Q: A phenylalanine on one of the target's loops sits ringed by antibody side chains. The target is a DUF1918 domain-containing protein from Actinomycetes, and the binder is an antibody Fv.

Target: MRAAVGDRLHVHSRSVGSTPQVAEVIDVQGADGGPPFRVRYPDGHESVVFPGPDCTVEHLQDAPHSATS

Starting design: VH: EVQLVQSGAEVKKPGASVKVSCKASGYGSDDLNIHWVRQAPGQGLEWIGYIYTNWDSITYRRKFQGRVTMTADTSTSTVYMELSSLRSEDTAVYYCARIDYDLQTLHYWGQGTLVTVSS VL: DVQVTQSPSSLSASVGDRVTITCRSSQSLQDGDGRENLSWYLHKPGKAPQLLIYEGSKRASGVPDRFSGSGSGTDFTLTISSLQPEDFATYYCQQLINLPFTFGQGTKVEIK

Structure prediction before any mutation:
């Protein structure tokens, strides 16, 4: 699993107060598209994170209509 | 939570290699994001690198590039760190540690593995 | 690489003393709105390092209230308000803003 700048991470946590969030990758620190990532959340704040085990990647180039269904 | 158990102490000669294992158990142990840190006698903690199996991601500190190899066996929740071309300066206690994703820091540590390199 | 430098390198103290250790970073460790990518660890010979403080100021679960972290950006402080016998150890800061995740050189706290 890999991510690039512009991809979206769907981040989940089991901690109290955690909700599923979507964050945009704005920088990739790991080699070959690996963590840690700098991300921007919808409210505009940024963070450097190792994504948890339930994280999924939505690639910027993914088509959301008939070609993927 | 996660528990990390490392392999036992090793005594090696210069030029040899050593392979240290780190087995994860407990909740979340199938997610292997393992960092390696060492402490030589009289020295501070030194970060070596990490392996994160879900992302097929491995990063080594430049000082160790070419001598260190990290691998994983996800079926046993075990990671390995192999250090080759050993020198006396590689004598140290080697620790494995895992990120806590909520804290984003090294929260879970193995007990340490003493590697002694002597002629 | 981001460098972190601790002060002092060692100190002697008595049980009950207030102890202050500083960590200075070559770059800001702040990331986003106030998150500080700095952790403090306690390390005793023959034991694994123990996380004390994360995000500059947050105490890890099970860590006694006498341990507190403060500071922001490039300058951070670990304070032990009343030193206990089990607190004689070496303390390390670590930055986690950028690879490689470097440690300070350590501060040894010895019994006077």
């Amino acid at each position: 699993m890999r991510a690039a700048v512009g991809d979206r991470l769907h981040v989940h946590s089991r901690s109290v107060g955690s909700t599923p969030q979507v964050a945009e990758v704005i920088d990739v620190q790991g080699a070959d598209g690996g963590p840690p990532f700098r991300v921007r959340y919808p409210d505009g704040h940024e963070s450097v994170v190792f994504p948890g085990p339930d994280c999924t990647v939505e690639h910027l180039q993914d088509a959301p209509h008939s070609a993927t269904s | 939570e996660v528990q990390l158990v490392q392999s036992g102490a090793e005594v090696k000669k210069p030029g040899a290699s050593v392979k240290v294992s780190c087995k994860a158990s407990g909740y979340g142990s199938d997610d292997l994001n393992i960092h390696w840190v060492r402490q030589a006698p009289g020295q501070g903690l030194e970060w070596i690198g990490y392996i994160y199996t879900n992302w097929d991601s491995i990063t080594y500190r430049r000082k160790f590039q070419g001598r260190v190899t990290m691998t994983a066996d996800t079926s046993t929740s075990t990671v390995y760190m192999e250090l080759s071309s050993l020198r006396s300066e590689d004598t140290a206690v080697y620790y494995c540690a895992r990120i806590d994703y909520d804290l984003q820091t090294l929260h879970y540590w193995g007990q340490g593995t003493l590697v002694t390199v002597s002629s | 690489d981001v460098q972190v430098t601790q002060s002092p390198s060692s100190l002697s103290a008595s049980v009950g003393d207030r102890v202050t250790i500083t960590c200075r970073s070559s770059q800001s460790l702040q990331d986003g709105d106030g998150r500080e990518n700095l952790s403090w660890y306690l390390h005793k010979p023959g034991k694994a390092p123990q996380l004390l403080i994360y995000e500059g100021s947050k105490r890890a679960s099970g860590v006694p209230d006498r341990f507190s972290g403060s500071g922001s950006g490039t300058d951070f402080t670990l304070t032990i308000s009343s030193l206990q016998p089990e607190d004689f150890a070496t303390y390390y800061c670590q930055q986690l803003i950028n690879l490689p995740f470097t440690f300070g050189q350590g501060t040894k706290v010895e019994i006077k």

How do they meet?

A: That residue is target Phe50, and both antibody chains touch it. The light chain also hydrogen-bonds along the target strand from Glu46 to Val48. Numbering runs sequentially along each chain, without an antibody scheme. Every structure and binding outcome here is a computed prediction, not a measurement.

Q: The first variant is heavy-chain Y52V/Q104N with light-chain F101V. All three original residues touch target Phe50, and the tyrosine and glutamine also hydrogen-bond to the target backbone. How does affinity change?

A: It is predicted to stay about the same. Those bonds and most of that packing go, while heavy-chain Ser57 and light-chain Asp31 gain hydrogen bonds and light-chain Leu96 reaches target Phe50, perhaps compensating. The starting design remains the parent sequence, which only an improvement replaces.

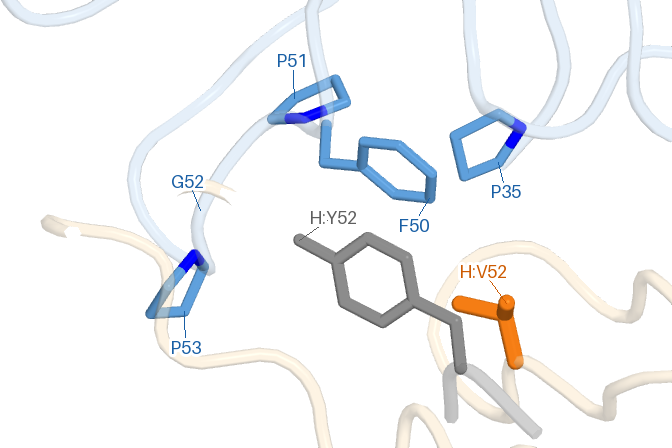
Heavy-chain Y52V, with the old side chain gray, the new one orange, and target Pro35, Phe50 and Pro51 blue. Each close-up shows one of several predicted models, with close polar atoms joined by dashes; the text goes by what most predictions agree on, which may be fewer bonds.

Q: Heavy-chain Tyr27 rests against target Arg14, and light-chain Leu99 against target Gln29 and Pro36. With heavy-chain Y27N and light-chain L99F, is binding tightened or loosened?

A: Seemingly neither, as modelled. The asparagine makes no lasting contact, and the phenylalanine holds target Gln29 through its own backbone. The lost packing appears dispensable in this combination.

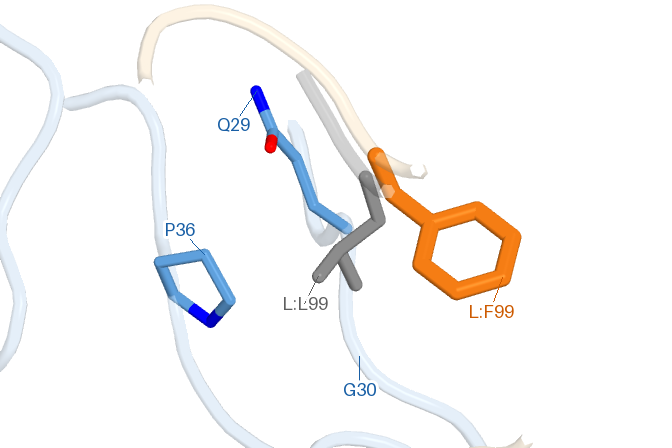
Light-chain L99F beside target Gln29, Gly30 and Pro36.

Q: Heavy-chain Ile58 grazes target Ala31, heavy-chain Asp102 has no stable partner, and light-chain Asn98 hydrogen-bonds to target Gln29. Does heavy-chain I58W/D102N with light-chain N98S compromise recognition?

A: No, predicted recognition is unaffected. The serine loses the bond, and the heavy-chain replacements at most skim the target, suggesting that little depends on the original side chains.

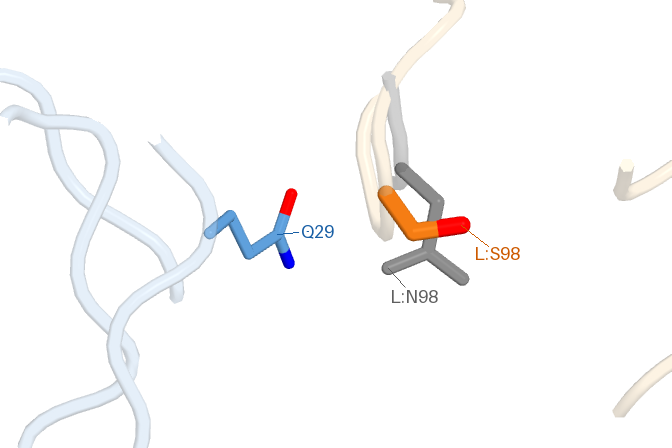
Light-chain N98S beside target Gln29.

Q: Light-chain Gly32 shares a backbone hydrogen bond with target Glu46. Rank light-chain G32E against the parent sequence: which binds more strongly?

A: The parent sequence is predicted to. The new glutamate lies against target Glu46, the backbone bond disappears, and light-chain Asp31 loses its bond to target Val48. Like charges and added bulk probably disturb the loop's fit along the strand.

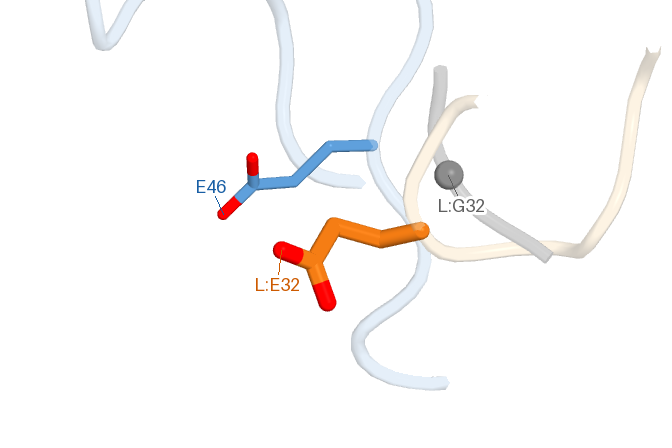
Light-chain G32E beside target Glu46.

Q: Heavy-chain D102Y with light-chain N98G again replaces the unengaged aspartate and the asparagine bonded to target Gln29. What happens to affinity?

A: The predictions leave it about unchanged. The tyrosine finds no steady partner and the glycine only brushes target Gln29, so that hydrogen bond again looks expendable.

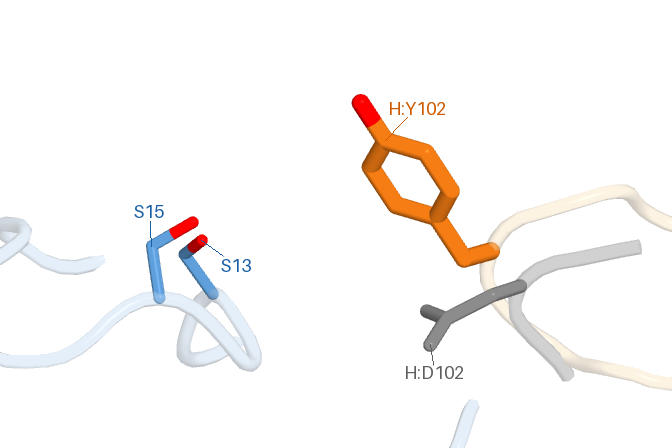
Heavy-chain D102Y with target Ser13 and Ser15.

Q: Heavy-chain Asp56 just reaches target Met1 and Arg2. Does heavy-chain D56S tighten or loosen binding?

A: Neither, by the look of the prediction. The serine only grazes target Arg2, consistent with a position at the rim of the interface.

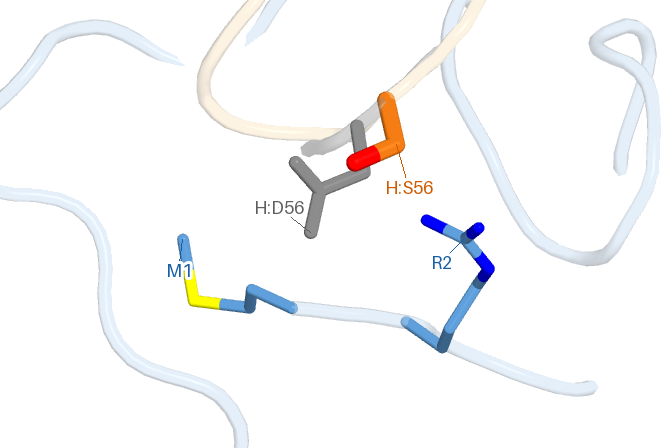
Heavy-chain D56S near target Met1 and Arg2.

Q: Heavy-chain Y52R/D56S/T59I repeats that swap, also replacing a threonine that skims target Ala31 and the tyrosine that contacts target Pro35, Phe50 and Pro51. Is recognition compromised?

A: Yes, predicted recognition suffers. No reliable binding arrangement emerges, so the new contacts are unknown. Since heavy-chain D56S is tolerated alone, suspicion falls on the other two. Arginine may suit this nonpolar patch less well than tyrosine or valine, but its effect is not isolated.

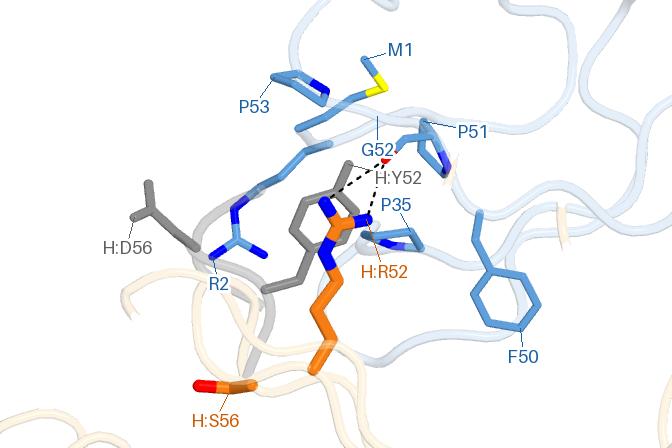
Heavy-chain Y52R/D56S with target Met1, Arg2, Pro35, Phe50 and Pro51.

Q: Next is heavy-chain D102E with light-chain G34E/R35Y. Of the original residues, only the arginine engages the target, hydrogen-bonding to its Ser47 and Val48. Which binds more strongly, variant or parent sequence?

A: The variant appears stronger in the predictions and becomes the parent sequence. Heavy-chain Glu102 reaches target Arg14, light-chain Tyr35 leans on target Ser47, and light-chain Glu34 stays free. A longer acidic side chain beside an arginine plausibly helps, though the three swaps share the credit.

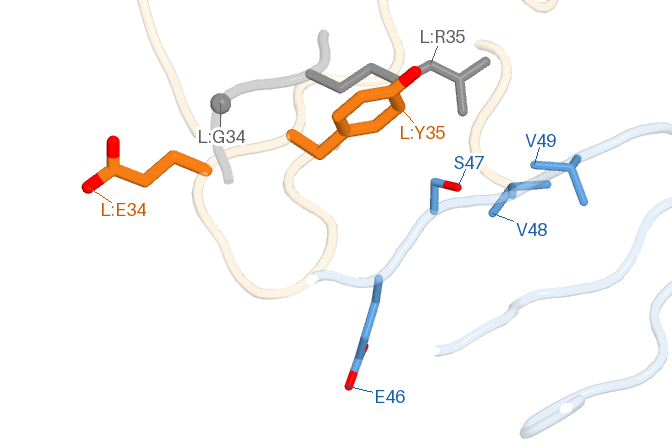
Light-chain G34E/R35Y along target Glu46 to Val49.

Q: With light-chain Tyr35 now against target Ser47, how does light-chain Y35K change affinity?

A: It probably leaves it unchanged, as computed. Lysine restores hydrogen bonds to target Ser47 and the Val48 backbone, possibly an even trade for the ring's packing. The tyrosine stays in the parent sequence.

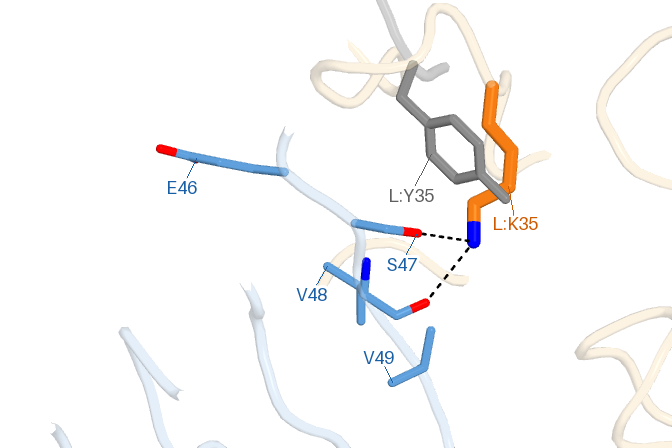
Light-chain Y35K along target Glu46 to Val49.

Q: Light-chain Phe101 sits against target Phe50. With light-chain F101L, is binding tightened or loosened?

A: Tightened, according to the prediction, and the swap is kept. Leucine still meets target Phe50, while heavy-chain Asn33 and Tyr50 leave that ring. Heavy-chain Asn54 gains a backbone bond to target Met1, and heavy-chain Trp55 reaches target Cys55. A smaller hydrophobic side chain may let the surfaces settle together better.

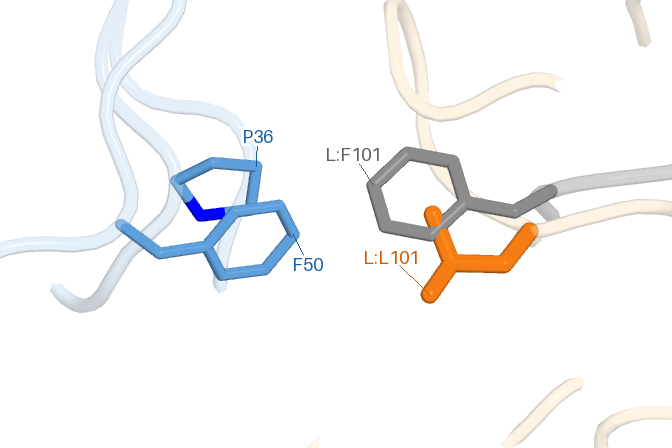
Light-chain F101L with target Pro36 and Phe50.

Q: Heavy-chain Ser57 hydrogen-bonds to the backbone of target Ala31, and light-chain Leu99 lies against target Gln29 and Pro36. Does heavy-chain S57A with light-chain L99A compromise recognition?

A: Yes, predicted recognition is severely compromised. Heavy-chain Ala57 touches target Gly34 but lacks the bonding hydroxyl, and light-chain Ala99 keeps only a backbone bond to target Gln29. Weakening two holds on one target loop may explain the large drop.

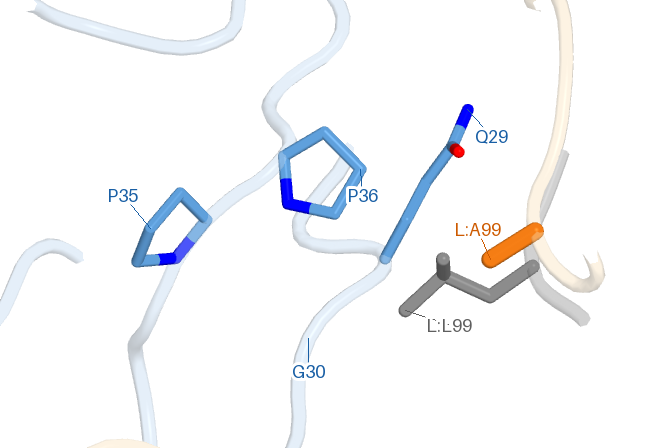
Light-chain L99A with target Gln29, Pro35 and Pro36.

Q: Heavy-chain His35 touches target Phe50, heavy-chain Asp56 grazes target Met1 and Arg2, and light-chain Asn37 skims target Val48. How does heavy-chain H35V/D56W with light-chain N37I rank against the parent sequence?

A: The parent sequence is expected to bind far more strongly. The antibody shifts on the target, neither heavy-chain replacement holds a contact, and the isoleucine only brushes target Glu46 and Ser47. Losing the histidine's support of target Phe50 is one possible cause.

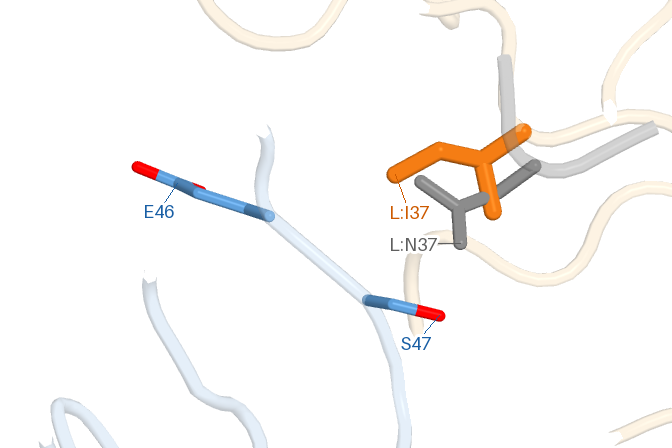
Light-chain N37I near target Glu46 and Ser47, with the old binder overlaid on the new pose.

Q: Heavy-chain Tyr50 touches target Pro35 and bonds to its backbone, while light-chain Tyr35 now lacks a steady contact. How does heavy-chain Y50L with light-chain Y35K change affinity?

A: It raises predicted affinity, and both swaps carry forward. The leucine just grazes target Pro35 and Pro36, and the lysine bonds to target Ser47 and Val48. Heavy-chain Tyr52 gains a bond to target Pro51, and light-chain Leu96 meets target Phe50. The lysine swap alone is neutral in an earlier background, so room freed by the leucine may matter, alone or in combination.

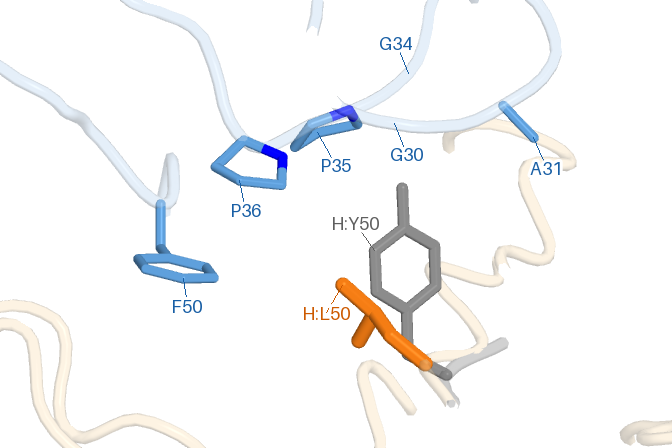
Heavy-chain Y50L with target Pro35, Pro36 and Phe50.

Q: Heavy-chain Glu102 contacts target Arg14, and light-chain Asp33 contacts target His45. With heavy-chain E102R and light-chain D33S, is binding tighter or looser?

A: Seemingly neither, as modelled. The arginine still lies against target Arg14 and adds a backbone bond, while the serine pairs backbones with target Glu46. Light-chain Glu55 forms a salt bridge with target Arg14, perhaps offsetting nearby positive charges. Reach may matter more than charge at heavy-chain position 102.

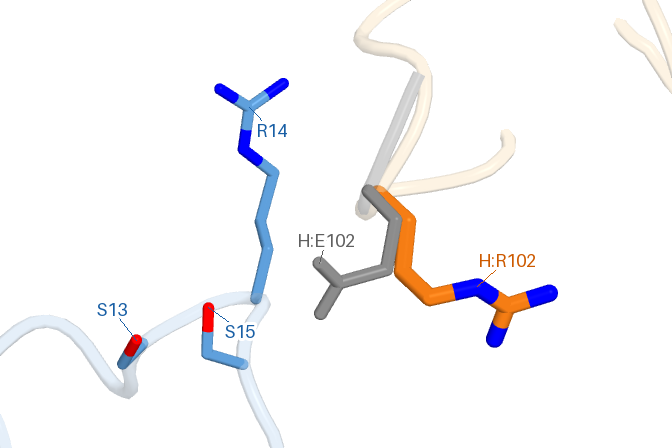
Heavy-chain E102R with target Ser13, Arg14 and Ser15.

Q: Heavy-chain Leu50 skims target Pro35 and Pro36, heavy-chain Glu102 touches target Arg14, and light-chain Leu101 touches target Phe50. Does heavy-chain L50Y/E102A with light-chain L101F compromise recognition?

A: Yes, it is predicted to. The tyrosine regains its bond to target Pro35 and the phenylalanine meets target Pro36 and Phe50, but the alanine loses target Arg14, and light-chain Leu96 leaves target Phe50. Crowding by the restored rings and the shortened reach could both contribute.

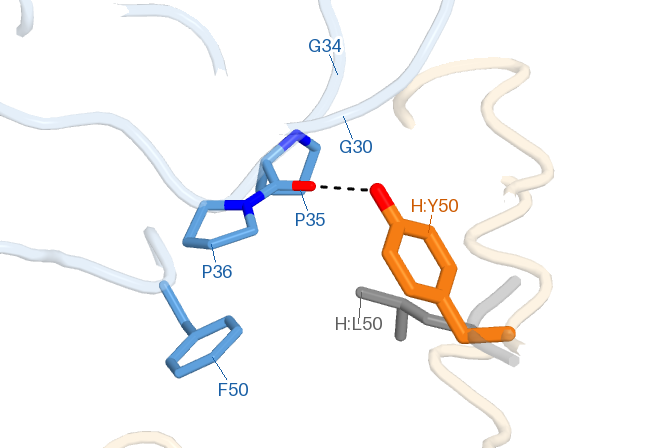
Heavy-chain L50Y with target Pro35, Pro36 and Phe50.

Q: Heavy-chain Ser57 bonds to target Ala31, heavy-chain Ile99 touches target Phe50, and light-chain Gly32 pairs with target Glu46. Which binds more strongly, the parent sequence or heavy-chain S57K/I99W with light-chain G32M?

A: The parent sequence, by a wide predicted margin. The lysine gains a salt bridge to target Asp32 and bonds to the target backbone, but the methionine loses the glycine's backbone pairing. The tryptophan touches target Phe50 while heavy-chain Gln104 and light-chain Leu96 lose their packing there. Excess bulk may outweigh the new bonds.

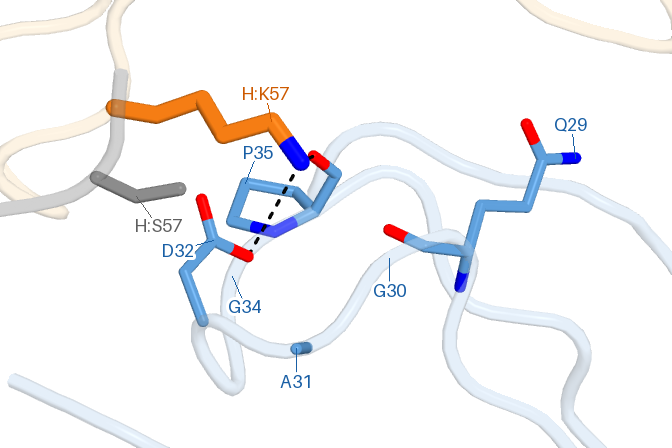
Heavy-chain S57K with target Gln29, Ala31, Asp32 and Pro35.

Q: Which design comes out best overall?

A: The one carrying heavy-chain Y50L/D102E and light-chain G34E/R35K/F101L, which is predicted to bind far better than the start.

Final design: VH: EVQLVQSGAEVKKPGASVKVSCKASGYGSDDLNIHWVRQAPGQGLEWIGLIYTNWDSITYRRKFQGRVTMTADTSTSTVYMELSSLRSEDTAVYYCARIDYELQTLHYWGQGTLVTVSS VL: DVQVTQSPSSLSASVGDRVTITCRSSQSLQDGDEKENLSWYLHKPGKAPQLLIYEGSKRASGVPDRFSGSGSGTDFTLTISSLQPEDFATYYCQQLINLPLTFGQGTKVEIK

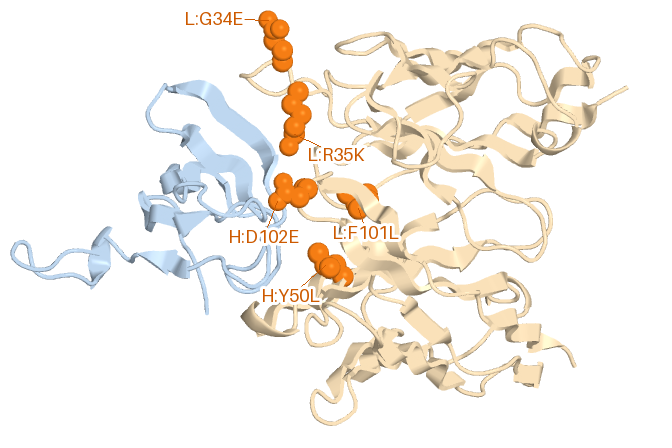
The whole final complex, with the target pale blue, the binder pale orange, and side chains that differ from the start as orange spheres.

Q: What does this target want from a binder?

A: The predictions favor a close but uncrowded pocket around target Phe50, formed by heavy-chain His35, Ile99 and Gln104 with light-chain Leu96 and Leu101. They prefer leucine to phenylalanine at light-chain position 101 and, less certainly, to tyrosine at heavy-chain position 50. Alongside, the aromatic heavy-chain Tyr52, Trp55 and Tyr101 cover the target's proline-rich surface.

Polar contacts surround that core. Light-chain Asp31, Gly32 and Lys35 hydrogen-bond along target Glu46 to Val48. The hydroxyl of heavy-chain Ser57 and the hydrophobic light-chain Leu99 hold the target loop from Gln29 to Pro36, and a long, flexible side chain at heavy-chain position 102 reaches target Arg14.

The predictions disfavor replacing light-chain Gly32 with an acid facing target Glu46. On the evidence of combined swaps only, they also disfavor arginine at heavy-chain position 52, extra bulk or loss of the histidine beside target Phe50, and trimming both heavy-chain Ser57 and light-chain Leu99 to alanine.